Student: The target is a DUF1801 domain-containing protein from Rhodobacterales, possibly just one domain of it: MHEFPSQDVENAFMAFPDPVRSGLVTLRGVILDVAAGLPQVGQVEECLKGGRPTYQVPDNMAATMLQLGMVKPGQFALFGPSRVVSVFRTEHEDDFRFDGSQAIVFASENEIRPEALSGLIDHALTYHLRKLISCWR

The starting minibinder has 88 residues: QSSEDRRMRRQIRILIRYARNLQRYFRRRGQGSLADQLDEDYFEYAENEVENNDAETQRQLSRLLRRAMRHFRRLLQRLMRQRSSSSQ

Predicted starting complex, target first:
Amino acid sequence: MHEFPSQDVENAFMAFPDPVRSGLVTLRGVILDVAAGLPQVGQVEECLKGGRPTYQVPDNMAATMLQLGMVKPGQFALFGPSRVVSVFRTEHEDDFRFDGSQAIVFASENEIRPEALSGLIDHALTYHLRKLISCWR
Amino acid sequence: QSSEDRRMRRQIRILIRYARNLQRYFRRRGQGSLADQLDEDYFEYAENEVENNDAETQRQLSRLLRRAMRHFRRLLQRLMRQRSSSSQ
């Protein structure tokens, strides 16, 4: 169970129509569950940017930003950095639908595969930490 | 030369931030002795000297950074073992 950080974020989720809202709340849960297992990246911030729920590591690097939103009626998406989504697409192109370089798109909550998406979210949130470790051998 | 120095300064700042995340995590869990294995003297030196362009200072920062990274990796491994063996 993940409390909302502010009324503004809660209101943004409640404003989505069902069944899109249920799917976005489920994706929120996956993001926050992964974040809870990554104390090494710090406290992941949940806020609104451009009206979209946004998740970022507090390191001032936009490359770790994830977003949730509706893309059209009945469809919702998880947005991530293009370089992270492209790796995920290479590994999972038959299992998910993609829109452009940054979006993984869902028509229903049943299309959410938490185990695979947890890998994407981990990659996005640890992106700069992974680079730091690889540079220092 | 100048671009390599800027890259090293950025890496130092990033390492300090991640090291402090681990220290905070271990301290909150009552594991302050693990948190203290990250060299506090290095962090103070690095923060005070990161903008110093002196060549000897930069060499010393590089040596200390390599040492701090080894300790940081050991603590990351400890974190991963604790997460995999504990029930949430």
């Amino acid at each position: 169970m993940h409390e909302f950080p502010s009324q503004d974020v809660e209101n943004a989720f409640m404003a989505f129509p069902d069944p899109v809202r249920s799917g976005l709340v489920t994706l929120r849960g996956v993001i926050l569950d992964v974040a809870a297992g990554l104390p090494q990246v710090g406290q992941v911030e949940e806020c609104l940017k451009g009206g979209r729920p946004t998740y970022q590591v507090p390191d001032n690097m936009a490359a770790t930003m994830l977003q949730l939103g509706m893309v059209k009626p009945g469809q919702f998406a998880l947005f991530g950095p293009s370089r992270v989504v492209s790796v995920f697409r290479t590994e999972h192109e038959d299992d998910f639908r993609f829109d452009g370089s940054q979006a993984i798109v869902f028509a229903s909550e049943n299309e959410i595969r938490p185990e695979a998406l947890s890998g994407l979210i981990d990659h996005a949130l640890t992106y700069h930490l992974r680079k730091l470790i690889s540079c220092w051998r | 030369q100048s671009s390599e120095d800027r890259r090293m300064r950025r890496q130092i700042r990033i390492l300090i931030r991640y090291a402090r995340n681990l220290q905070r995590y271990f301290r909150r869990r009552g594991q302050g002795s693990l948190a203290d294995q990250l060299d506090e003297d290095y962090f103070e030196y690095a923060e005070n000297e990161v903008e110093n362009n002196d060549a000897e200072t930069q060499r010393q920062l590089s040596r200390l950074l390599r040492r701090a990274m080894r300790h940081f990796r050991r603590l990351l491994q400890r974190l991963m073992r604790q997460r995999s063996s504990s029930s949430q």

Which part of the target are we looking at?

Tutor: The site takes in the stretch from Gly37 to Gly42, loop residues Asp59 and Met61, and a helix bearing His128, Leu129, Leu132, Ile133 and Trp136, followed by Arg137. Every structure and binding outcome here is computed, and none is measured. The starting binder, our first reference, has no reliable placement on the target.

Student: Consider a candidate with binder mutations N21Y in helix 1 and L79Y and R83Y in helix 3. Should I expect better or worse binding?

Tutor: Worse; predicted binding drops. Tyrosines offer broad surfaces for packing, but neither design settles into a dependable pose, so contacts cannot explain the difference.

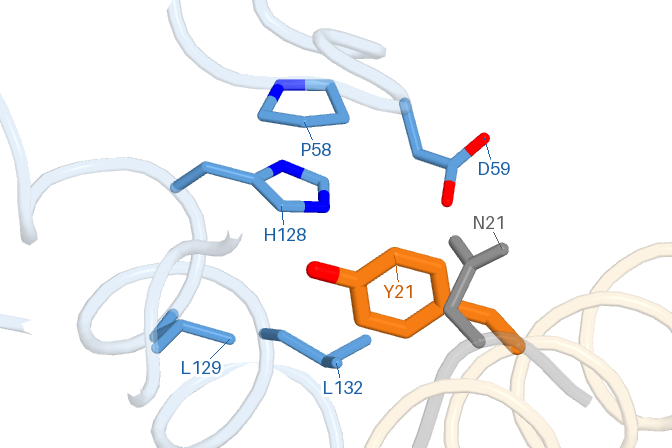
N21Y near target Asp59, His128, Leu129 and Leu132 in superimposed designs, with the old side chain gray, the new one orange and target residues blue. In every panel, a dashed line is a polar contact in that particular model; only those that persist from model to model count as bonds in the text.

Student: How do N21L and Y25F affect the computed favourability of binding?

Tutor: It goes down in the prediction. Both make helix 1 less polar, but the placement stays uncertain and offers no explanation. We keep the starting design.

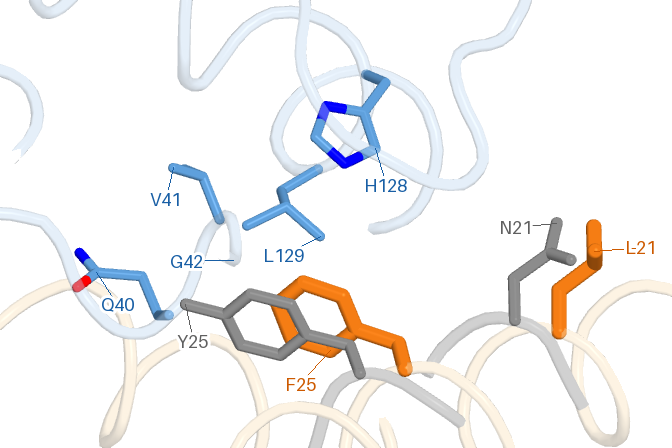
N21L and Y25F near target Gln40, Val41 and Leu129, with the designs superimposed.

Student: Could Y18A cost the binder some grip?

Tutor: No, the predicted grip tightens. The binder now has a credible pose, with Ala18 of helix 1 resting against the target's Leu129. A methyl group plausibly lets the helix approach where a tyrosine ring is too bulky. This candidate becomes the reference.

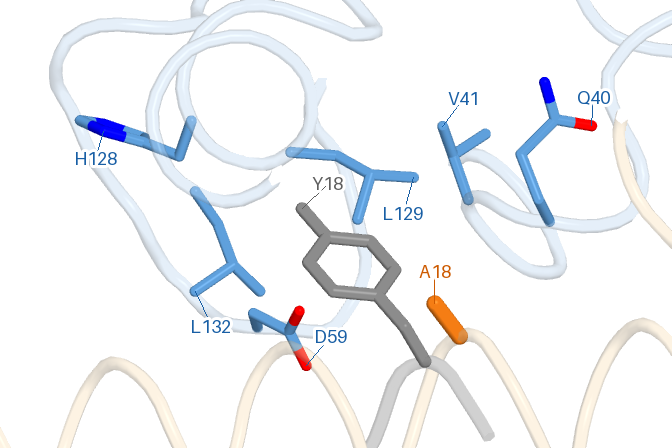
Y18A with target Gln40, Leu129 and Leu132.

Student: Is the candidate with M69A and S86A predicted to bind more strongly?

Tutor: Yes, it is predicted to bind much more strongly. In helix 3, Met69 lies against target Leu132 and Trp136, whereas Ala69 meets Ile133 and Trp136. Binder Met8 also reaches Trp136 and Phe72 reaches Gln40, though Asn21 leaves Gly42.

The smaller side chain may let the helices seat better. Position 86 makes no lasting contact either way, but the mutations are not tested separately, so both share the credit and carry forward.

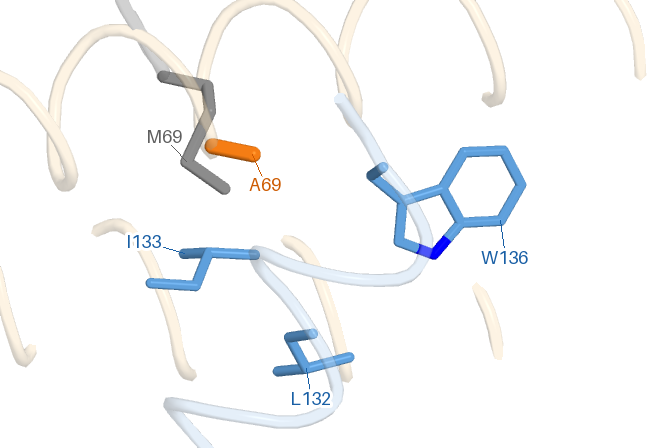
M69A with target Leu132, Ile133 and Trp136.

Student: Do S62F, L65S and R73Y, all in helix 3, represent an improvement?

Tutor: No, a large predicted regression, and the pose moves. Ser62 only grazes target Trp136, while Phe62 lies on Leu132. Ser65 gives up leucine's contact with Trp136. Tyr73 touches Gln40 and Ile133, without arginine's hydrogen bonding to the backbone of Ile133 and Trp136.

Binder Met8 and Gln11 also let go of Trp136. New contacts form elsewhere, but apparently cannot make up for uncovering that ring.

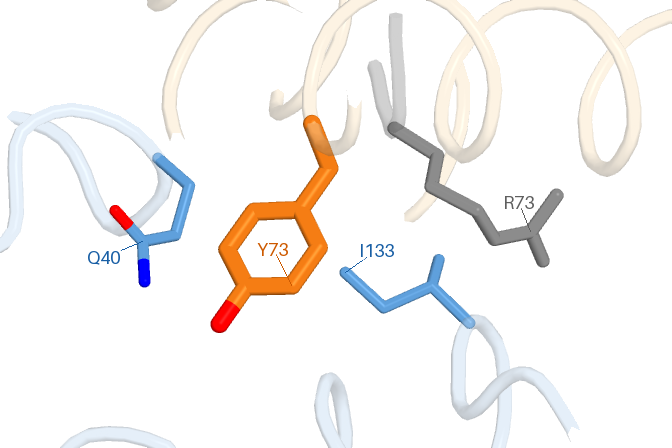
R73Y with target Gln40 and Ile133, with the designs superimposed.

Student: Is the candidate with Q11M and I14L worse than the reference?

Tutor: Yes, it is predicted to be worse. Both helix 1 positions keep touching target Leu132, while Met11 adds Met61 and Leu14 adds Leu129. However, methionine cannot replace glutamine's hydrogen bond to Trp136, and binder Ala69 loses Ile133. That bond may matter more than the extra nonpolar contact.

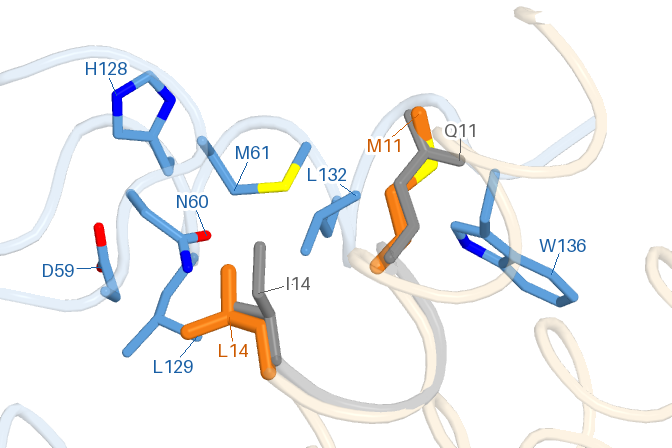
Q11M and I14L with target Met61, Leu129, Leu132 and Trp136.

Student: Suppose I am weighing whether to order Q11E with L22M and L65I. Better or worse?

Tutor: Far worse in the prediction, with no trustworthy pose left. In the reference, Gln11 hydrogen-bonds to target Trp136, Leu22 sits against Pro39 and Gln40, and Leu65 leans on Trp136. The mutations look mild, but add a charge and reshape nonpolar contacts. Any could be responsible.

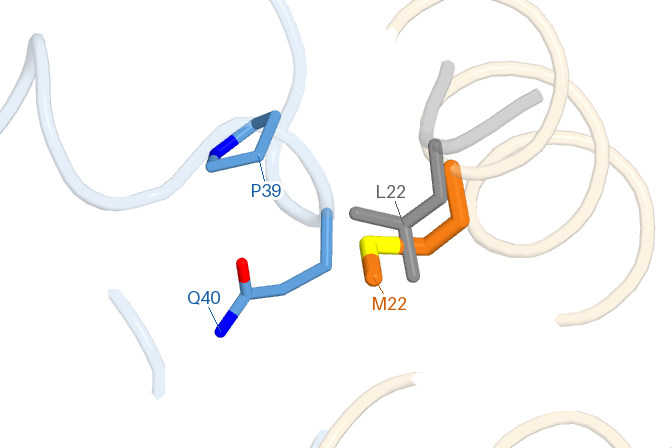
L22M with target Pro39 and Gln40.

Student: What do R17H, L22E and L76H do to the modelled energetics of binding?

Tutor: Predicted binding becomes much less favourable, and the placement turns uncertain. Binder Arg17 forms a salt bridge with target Asp59, which a shorter, mostly neutral histidine is unlikely to maintain. Leu22 and Leu76 both lie against Gln40, so polar replacements probably disturb that patch too.

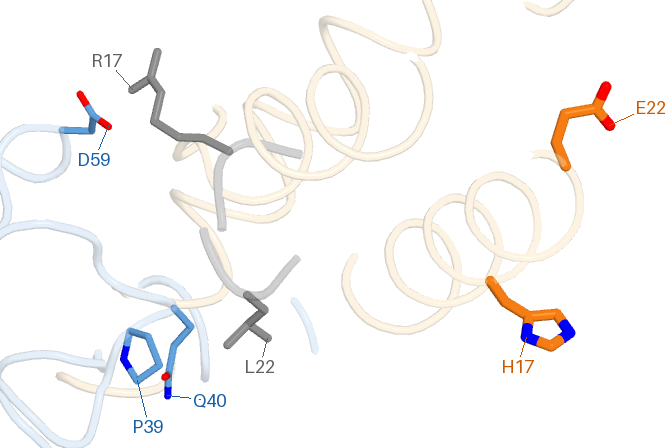
R17H and L22E with target Pro39, Gln40 and Asp59, with the designs superimposed.

Student: Might L22K, Y25H and R66L loosen the hold?

Tutor: Yes, the modelled hold loosens greatly, leaving no clear pose. In the reference, Leu22 and Tyr25 cover target Pro39, and Arg66 lies along Trp136. Aromatic rings stack well on proline, and arginine can lie flat against tryptophan, so several useful contacts are altered at once.

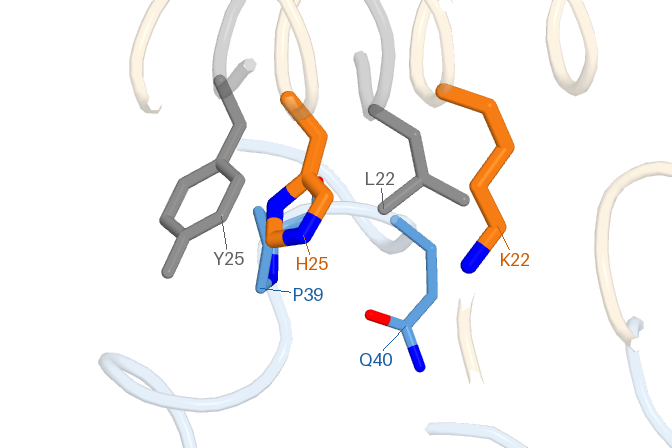
L22K and Y25H with target Pro39 and Gln40, with the designs superimposed.

Student: Is the candidate with L15A and L65I predicted to bind more strongly?

Tutor: No, its predicted binding is far weaker, and it has no reliable placement. The original leucines touch target Leu132 and Trp136, respectively. Alanine removes nonpolar bulk, while isoleucine branches closer to the backbone, so either might spoil the fit.

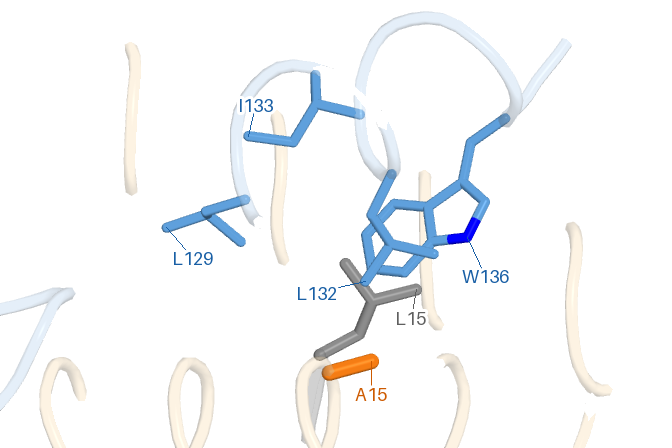
L15A with target Leu129, Leu132, Ile133 and Trp136.

Student: Is L22K alone an improvement?

Tutor: No, a large predicted regression. This mutation by itself is enough to lose the defined pose. Leucine offers target Pro39 and Gln40 a compact nonpolar surface, which flexible, charged lysine probably cannot. The earlier candidate with L22K therefore tells us little about Y25H or R66L.

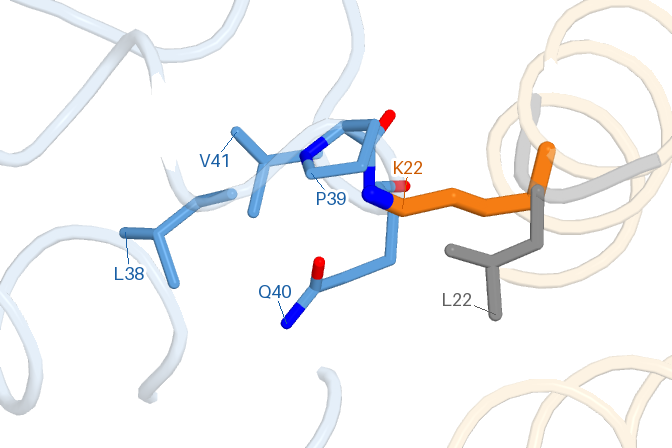
L22K with target Leu38, Pro39, Gln40 and Val41, with the designs superimposed.

Student: Do S62K, R73E and L79F make a worse binder than the reference?

Tutor: No, it is predicted to be better. Lys62 lies against target Trp136, which serine scarcely reaches. Glu73 trades arginine's backbone hydrogen bonding for contact with Ile133 and a salt bridge to Arg137. Phe79 keeps leucine's contact with Pro39.

Binder Arg70 gains Arg137 and Ile14 gains Asp59, while Met8 slips from Trp136 and Ala69 from Ile133. Pairing opposite charges is a plausible reason for the gain, though it is not isolated. All three mutations enter the reference.

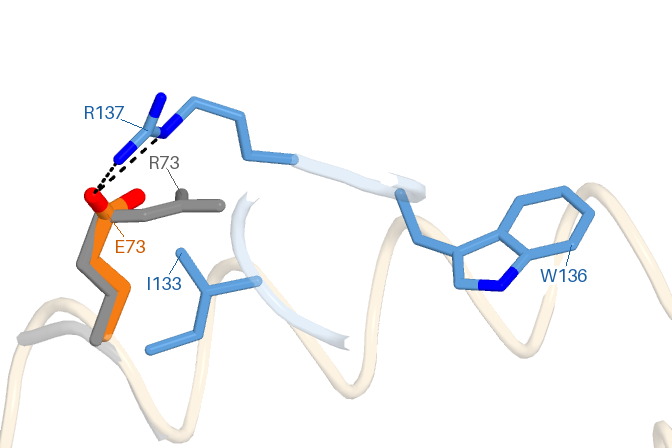
R73E with target Ile133, Trp136 and Arg137.

Student: Should I expect better or worse binding from M8L, I14T and Q82W?

Tutor: Better; predicted binding improves. Leu8 rests on target Trp136, which Met8 now only brushes. Thr14 keeps isoleucine's contacts with Asp59 and Leu132 but drops Met61 and His128. Position 82 has no persistent contact as either residue.

Fuller cover of the tryptophan may help, as may a small polar side chain beside Asp59. This candidate is the new reference.

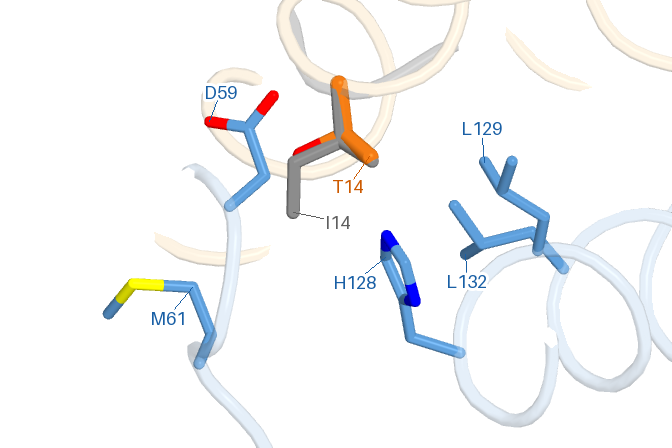
I14T with target Asp59, Met61, His128 and Leu132.

Student: How does the computed favourability of binding respond to L15A, K62L and L65F?

Tutor: It falls sharply in the prediction. Ala15 still touches target Leu132, but Leu62 loses lysine's contact with Trp136. Phe65 spreads beyond Trp136 to Leu132 and Cys135.

Although binder Arg70 gains Trp136, Leu8 leaves it, and Gln11 loses both its hydrogen bond there and its contact with Leu132. The larger ring may be crowding out helix 1.

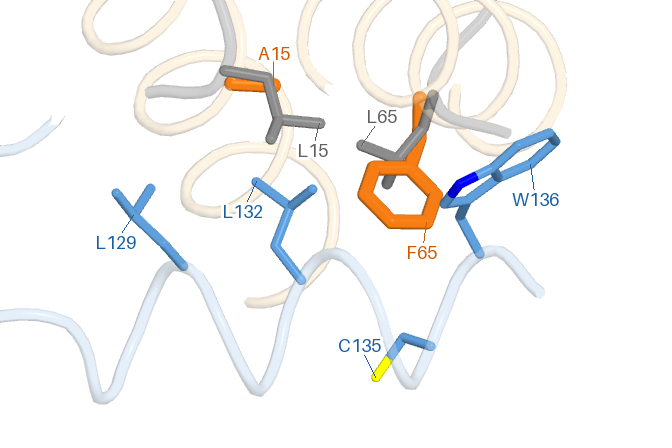
L15A and L65F with target Leu129, Leu132, Cys135 and Trp136.

Student: Could A18P, K62E and R70K cost some grip?

Tutor: Yes, the predicted grip loosens a great deal. Pro18 keeps target Leu129 and adds Gln40, and Glu62 stays on Trp136, but Lys70 loses arginine's contact with Arg137. Binder Thr14 leaves Asp59, and Phe72 leaves Gln40. Proline lacks the backbone NH that a helix needs, so distortion of helix 1 is one possible cause.

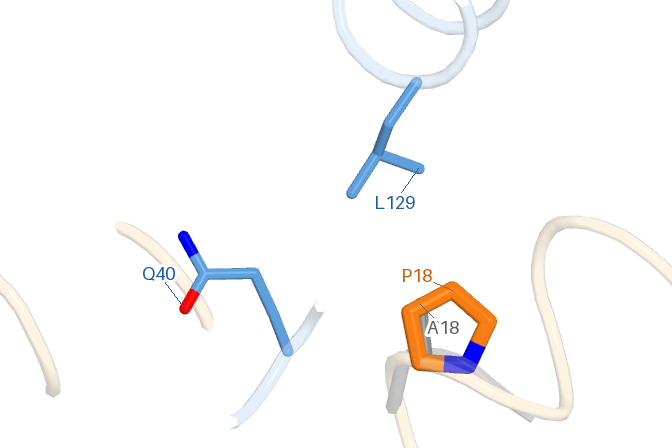
A18P with target Gln40 and Leu129.

Student: Are R10K, L22K and L65A together predicted to strengthen binding?

Tutor: No, the modelled binding is far weaker, with no dependable pose. In the reference, Arg10 touches target Met61, Leu22 touches Gln40 and Leu65 touches Trp136. L22K is disruptive alone in an earlier design, so it may suffice here, and the other effects remain unclear.

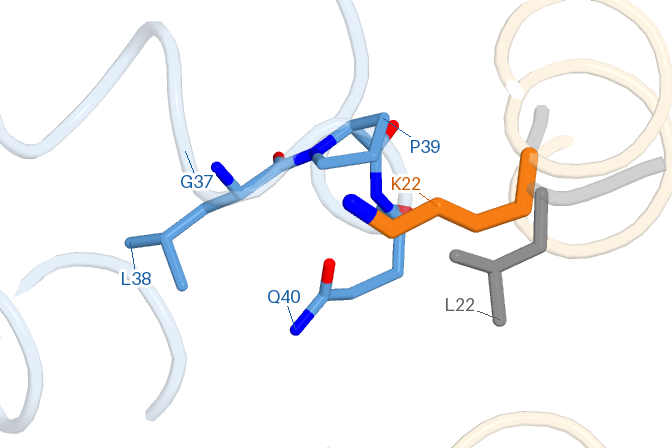
L22K with target Gly37, Leu38, Pro39 and Gln40, with the designs superimposed.

Student: Which design comes out best overall?

Tutor: The one carrying M8L, I14T, Y18A, S62K, M69A, R73E, L79F, Q82W and S86A. Its modelled interface is well defined, and its predicted binding is far better than the start's.

Its sequence is: QSSEDRRLRRQIRTLIRAARNLQRYFRRRGQGSLADQLDEDYFEYAENEVENNDAETQRQLKRLLRRAARHFERLLQRFMRWRSSASQ

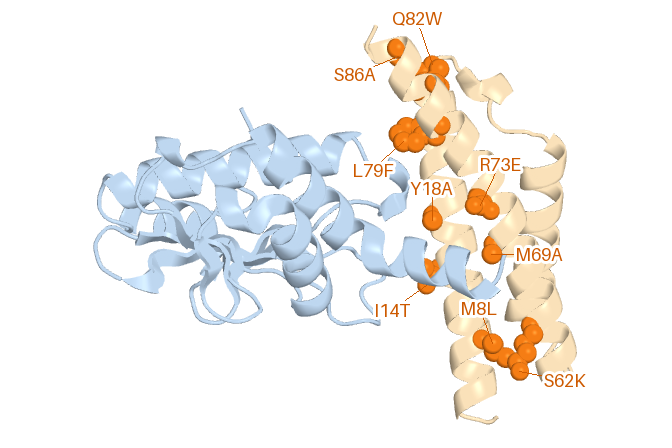
The whole final complex, with the target pale blue, the binder pale orange and side chains that differ from the start as orange spheres.

Student: So what does this target want from a binder?

Tutor: The predictions favor surrounding the target's Trp136 from helices 1 and 3, using nonpolar Leu8, Leu65 and Ala69, the long side chains of Lys62 and Arg66, and a hydrogen bond from Gln11. Next to it, binder Thr14 and Leu15 meet Leu132, and Phe72 spans Gln40, Leu129 and Ile133. Small alanines suit positions 18 and 69, with the clearest evidence at 18.

At target Pro39 and Gln40, they favor leucines at binder positions 22 and 76 and aromatic rings at 25 and 79. Polar contacts complete the interface: binder Arg17 pairs with Asp59, Glu73 pairs with Arg137, and Arg83 hydrogen-bonds to the backbone of Gly37.

They argue most directly against lysine at 22 and tyrosine at 18. Proline at 18 and replacements for Gln11, Leu15 or Leu65 also look risky, though those are only seen in combination with other mutations.